# A helical minibinder against a GAF domain

An arginine on one of the target's helices marked one end of the binding site, which ran across an alanine- and proline-rich loop to a stretch mixing acidic, nonpolar and basic side chains. The target was a GAF domain-containing protein from Hyphomicrobiales, and the binder was a 63-residue minibinder that met it with two helices.

Target sequence: MSPTRPTETDAAGTPVALAADAERLGTLNGYRILDTEPEAAFDELVRQASRACAAPVALVTLVDRARQWFKARHGLDRTETVLDQSVCAHALGGRDLLVIPDLSRDPRTAANPLVTGGSHLRFYAGAPLVAPNGHVLGTLCVVDDVPRPDGLSPEQAESLRALAGEVMRQIERRRAAPSGGSGEASGGPPGTD

Starting binder: NSSSRSREEILERILQILFRMKREVYDELNEAEDDDDPDEDLIEALKEIVEELREAIREVSRQ

All structures and outcomes here were computed, and none came from an assay. Each design was made from, and compared with, the best one so far, called the parent sequence.

## Helix 2 near target Arg51 and Gln156

The first design changed binder Arg58 to Glu and Ser61 to Ala. Arg58 had grazed target Ala54 and Gln156, and Ser61 had rested on target Arg51. The pair rendered the binder much stickier in the prediction, and this became the parent sequence. Glu58 hydrogen-bonded to Gln156, while Ala61 stayed against Arg51. An acid plausibly suited this arginine-bearing surface, and alanine favors helices, though neither mutation was tested alone.

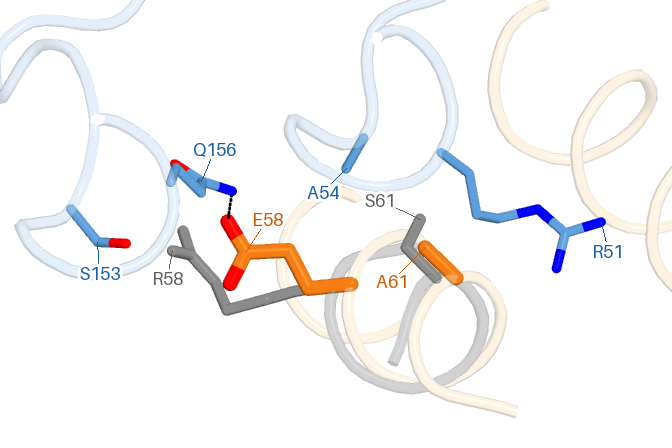
Arg58 to Glu and Ser61 to Ala near target Arg51, Ala54 and Gln156, with old side chains gray, new ones orange and target residues blue. Only one of the repeated predictions is pictured each time, with dashes for its possible hydrogen bonds; the description keeps to bonds found in a majority of the models.

## Helix 1 and target Asp145 to Pro147

The next design combined Leu11 to Ile with Arg23 to Gly. Leu11 had brushed target Arg51, while Arg23 had lain against target His120 and formed a salt bridge with Asp145. For predicted binding, the combination was detrimental. Ile11 remained peripheral and Gly23 only skimmed target Asp145 and Val146, so the lost salt bridge was the likelier cause.

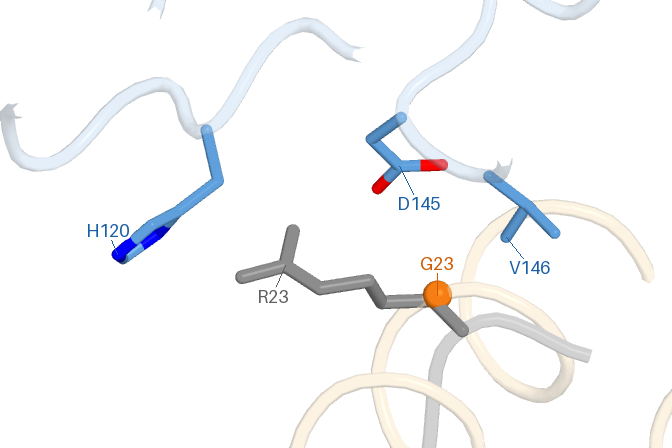
Arg23 to Gly beside target His120, Asp145 and Val146.

Arg23 to Gly was then paired with Tyr26 to Phe, at a binder ring that had sat on target Val146 and Pro147. Binding-wise, the variant was modelled as severely impaired. Phe26 kept those contacts, but Gly23 hardly reached target Asp145. The steeper drop than in the previous design hinted that the tyrosine hydroxyl mattered.

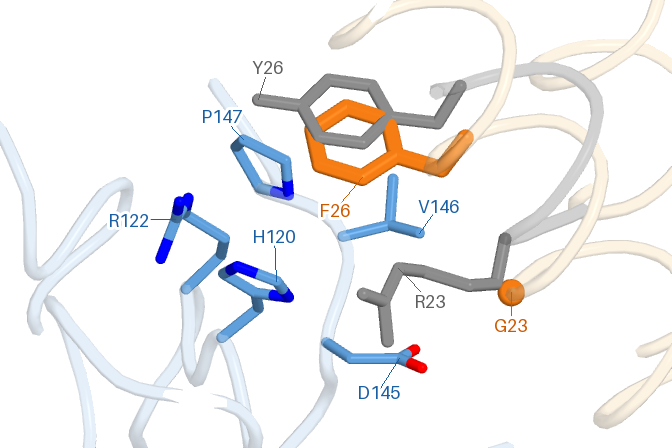
Tyr26 to Phe and Arg23 to Gly near target Asp145, Val146 and Pro147.

Leu11 to Ile, at the fringe of target Arg51, returned alongside Asn30 to Glu, where the binder had made no steady contact. The predicted effect was stronger binding, and both mutations entered the parent sequence. Ile11 still only brushed Arg51, Glu30 came just within reach of target His120 and Arg122, and binder Ala61 settled onto target Ala54. Attraction between Glu30 and Arg122 may have helped.

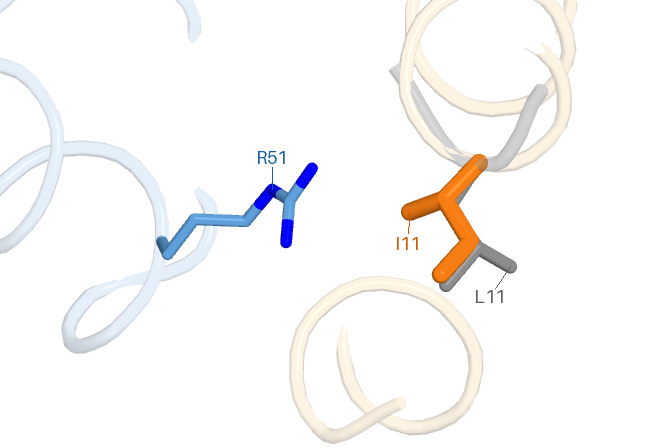
Leu11 to Ile beside target Arg51.

## The Tyr26 and Glu58 contacts

Another design took Tyr26 to Gly and Glu58 to Gln. Tyr26 had covered target Val146 and Pro147, and Glu58 had leaned on target Ala54 while bonding to Gln156. These mutations left the modelled binder far less sticky. Both replacements made only glancing contact, and binder Lys22 and Arg23 came away from Val146 too. Removing the ring probably loosened the surrounding patch.

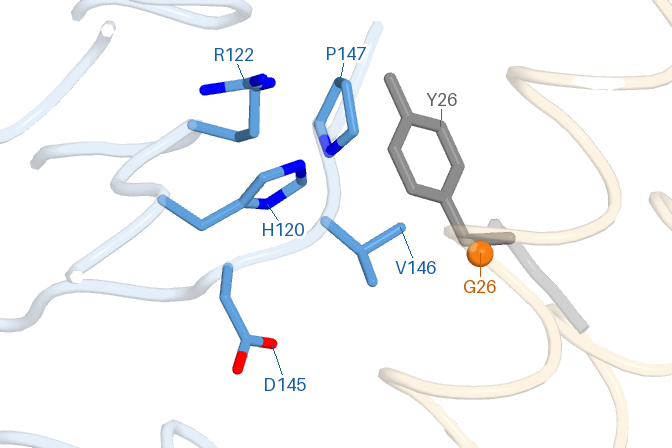
Tyr26 to Gly near target Val146 and Pro147.

Tyr26 to Asp and Glu58 to Asp altered the same contacts, together with Ala61 to Leu, which had lain against target Arg51 and Ala54. The set was highly detrimental to computed binding. No reliable bound arrangement emerged, so contacts could not explain the result. A charge on a nonpolar patch, a shorter acid or crowding at position 61 could each have contributed.

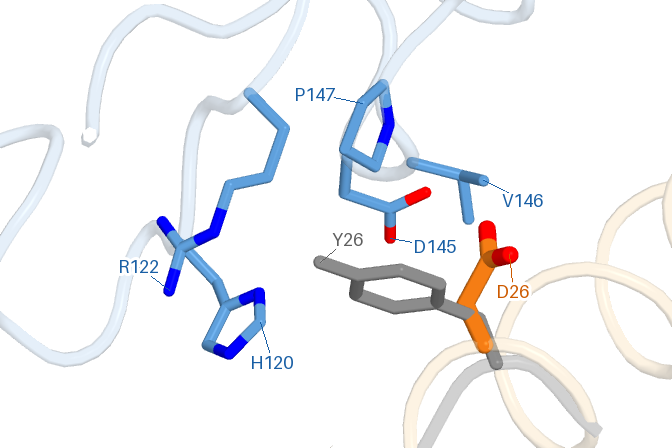
Tyr26 to Asp, overlaid on the parent's pose, near target Val146 and Pro147.

## Helix 1 along the target's loops

Phe19 to Tyr was tried with Arg23 to Tyr. Phe19 had nestled against target Ala54, Ala55 and Pro56, and Arg23 had spanned target His120, Asp145 and Val146. Predicted binding was badly impaired. The binder could not be placed with confidence, but tyrosine could not have supplied the charge that paired with Asp145.

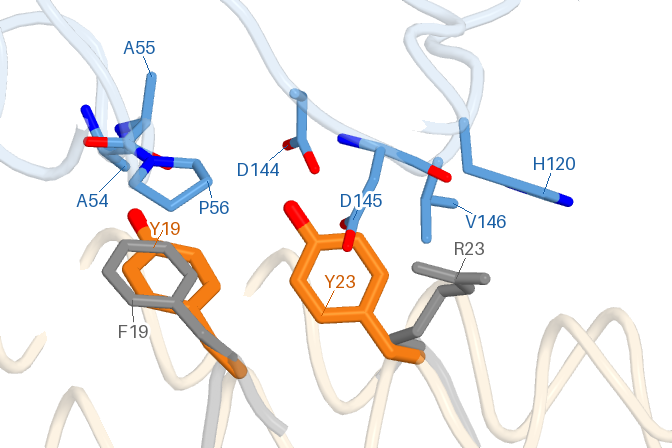
Phe19 to Tyr and Arg23 to Tyr, overlaid on the parent's pose, near target Ala54, Pro56 and Asp145.

Arg23 to Gln and Tyr26 to Phe revisited the salt bridge to target Asp145 and the ring on target Val146 and Pro147. The expected effect was much weaker binding. Gln23 touched Asp145 without an ion pair, and Phe26 kept its contacts and added target His120. Packing alone apparently could not make up for the missing charge and hydroxyl.

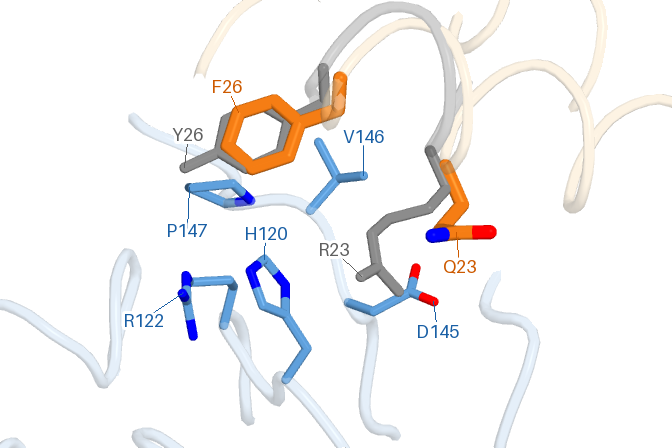
Tyr26 to Phe and Arg23 to Gln near target His120, Asp145, Val146 and Pro147.

Glu8 to Met replaced the binder's salt-bridge partner for target Arg51, while Tyr26 to Asp replaced the ring over target Val146 and Pro147. Together they made the binder far less sticky in the model. Its position was uncertain, perhaps because both ends of helix 1 had lost their grip.

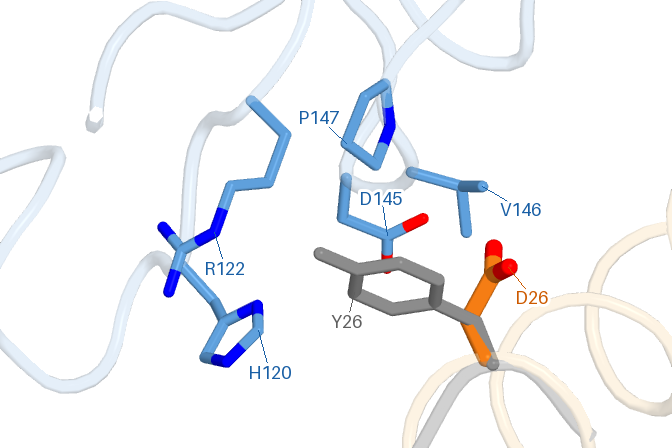
Tyr26 to Asp, overlaid on the parent's pose, near target Arg122, Val146 and Pro147.

Arg23 to Thr and Tyr26 to Leu put smaller side chains opposite target Asp145, Val146 and Pro147. This was strongly detrimental to predicted binding. No dependable complex was obtained. Threonine lacked arginine's reach and charge, and leucine may have been a poor substitute for a flat ring.

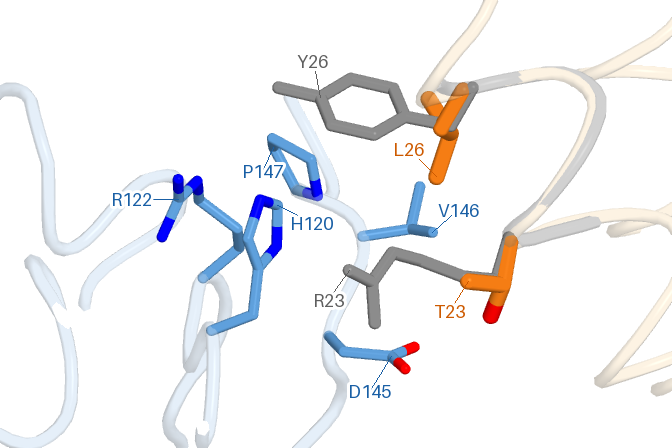
Tyr26 to Leu and Arg23 to Thr, overlaid on the parent's pose, near target Asp145, Val146 and Pro147.

## Around target Arg51 to Pro56

Phe19 to Met came with Ala61 to Ser. Phe19 had covered target Ala54 to Pro56, and Ala61 had met target Arg51 and Ala54. The variant's computed binding was impaired. Ser61 kept its contacts, but Met19 no longer reached Ala54, and binder Arg23 slipped off target Val146. A flexible chain probably filled this surface less well than a ring.

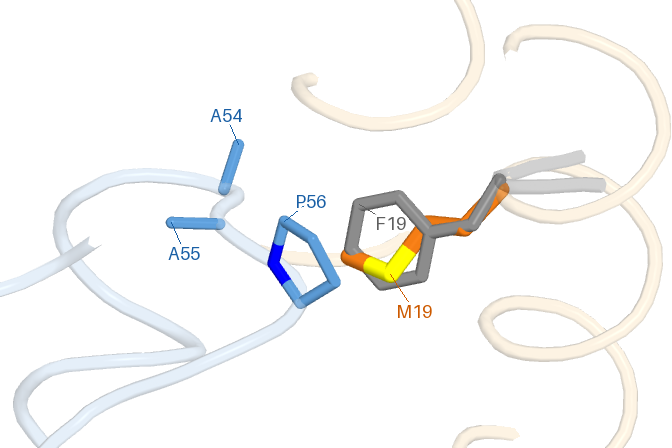
Phe19 to Met against target Ala54, Ala55 and Pro56.

Phe19 to Val, facing the same loop, was combined with Arg54 to Glu, where the binder's arginine had lain along target Arg148. The computed effect was far weaker binding. The model gave no trustworthy placement. Valine was presumably too short to cover the loop, though the charge reversal may also have cost.

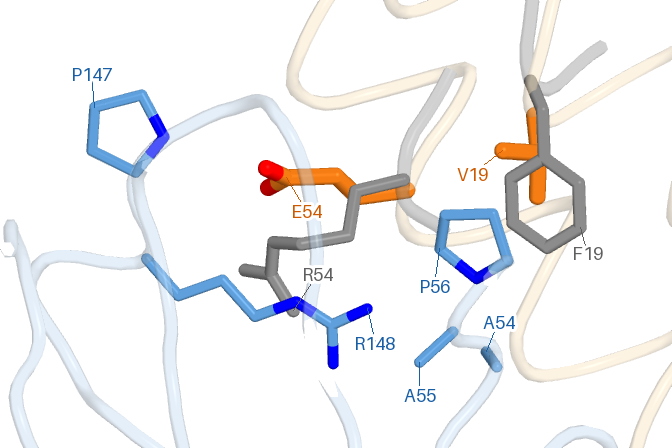
Phe19 to Val and Arg54 to Glu near target Ala54, Pro56 and Arg148.

Glu8 to Leu and Glu58 to Arg exchanged the acids that had engaged target Arg51 and Gln156. They rendered the binder much less sticky by prediction. The docking was unresolved, but the loss fitted the idea that the target's arginines favored acidic neighbors.

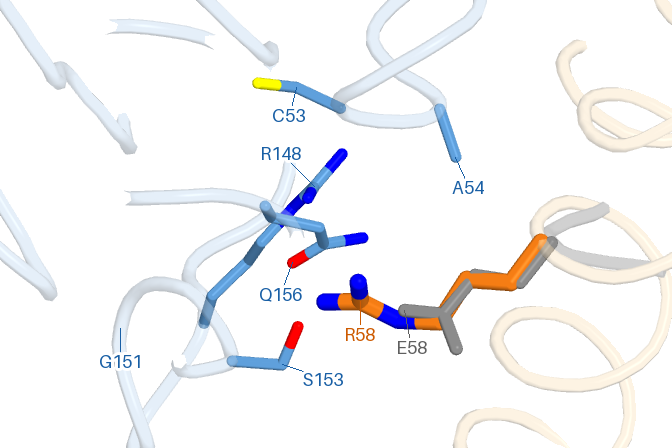
Glu58 to Arg, overlaid on the parent's pose, near target Ala54, Arg148 and Gln156.

Leu15 to Gln and Phe19 to Tyr added polarity where the binder had pressed on target Arg51 and the Ala54 to Pro56 loop. For modelled binding, the pair was very detrimental. Tyr19 kept its packing and hydrogen-bonded to the backbone of target Ala55, but Gln15 scarcely met Arg51. Binder Glu8 lost its salt bridge and Ala61 left target Ala54, suggesting a shift that one new bond could not repay.

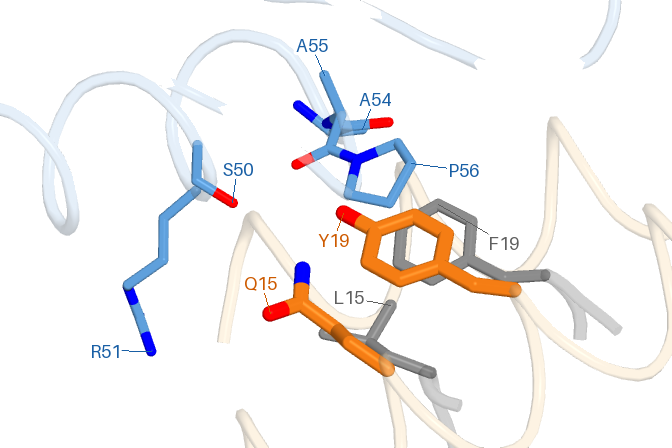
Phe19 to Tyr and Leu15 to Gln near target Arg51, Ala55 and Pro56.

## Target Asp144 and Asp145

One design joined Lys22 to Asn, Arg23 to Gly and Asp27 to Arg. Lys22 had paired with target Asp144 and touched Val146, close to the like charge of target Arg148. Arg23 had paired with target Asp145, and Asp27 had grazed target His120. Binding-wise, the variant was predicted to be improved, and it became the parent sequence.

Gly23 made little contact, but Arg27, one helical turn along, took over His120 and the Asp145 salt bridge. This probably explained why glycine was tolerated here. Asn22 stayed on Val146 without the repulsion, while binder Arg54 picked up Asp144 and the backbone of target Ala54. Binder Tyr26 gained target Arg122, and Ala61 lost target Arg51.

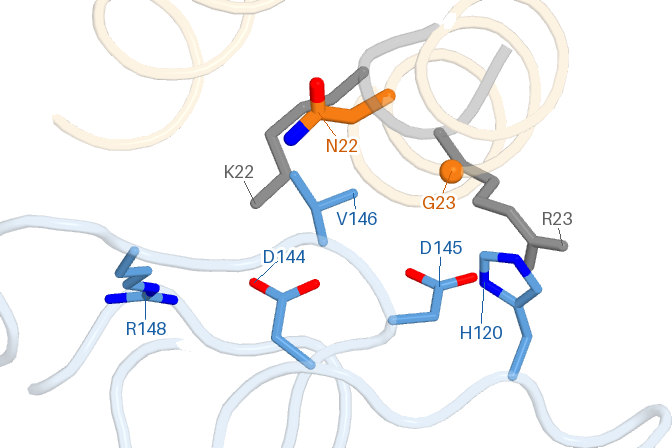
Arg23 to Gly and Lys22 to Asn near target Asp144, Asp145, Val146 and Arg148.

## The resulting interface

That last design was the best overall, with a confidently modelled interface and far better predicted binding than the start. It carried Ile11, Asn22, Gly23, Arg27, Glu30, Glu58 and Ala61.

Final binder: NSSSRSREEIIERILQILFRMNGEVYRELEEAEDDDDPDEDLIEALKEIVEELREAIEEVARQ

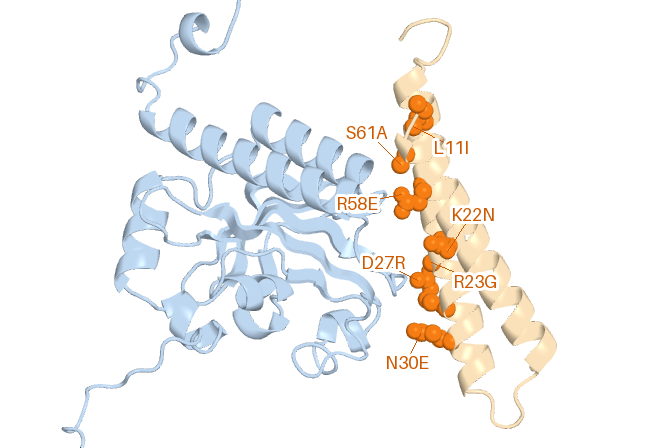
The final complex, with the target pale blue, the binder pale orange and side chains that differ from the start as orange spheres.

The predictions favored two aromatic anchors on the binder: Phe19 on target Ala54 to Pro56, and Tyr26 on target His120, Arg122, Val146 and Pro147. Around them they favored complementary charges. Binder Glu8 faced target Arg51, Glu30 faced Arg122, and Glu58 faced Arg148 and Gln156. Target Asp145 was best served by an arginine from binder position 23 or 27, and target Asp144 paired with binder Arg54. A small residue suited position 61, with nonpolar ones at 11 and 15.

Since mutations always came in groups, individual preferences remained inferences. The predictions argued against replacing either aromatic, even conservatively, removing the acids at 8 and 58, or leaving target Asp145 without a positive partner.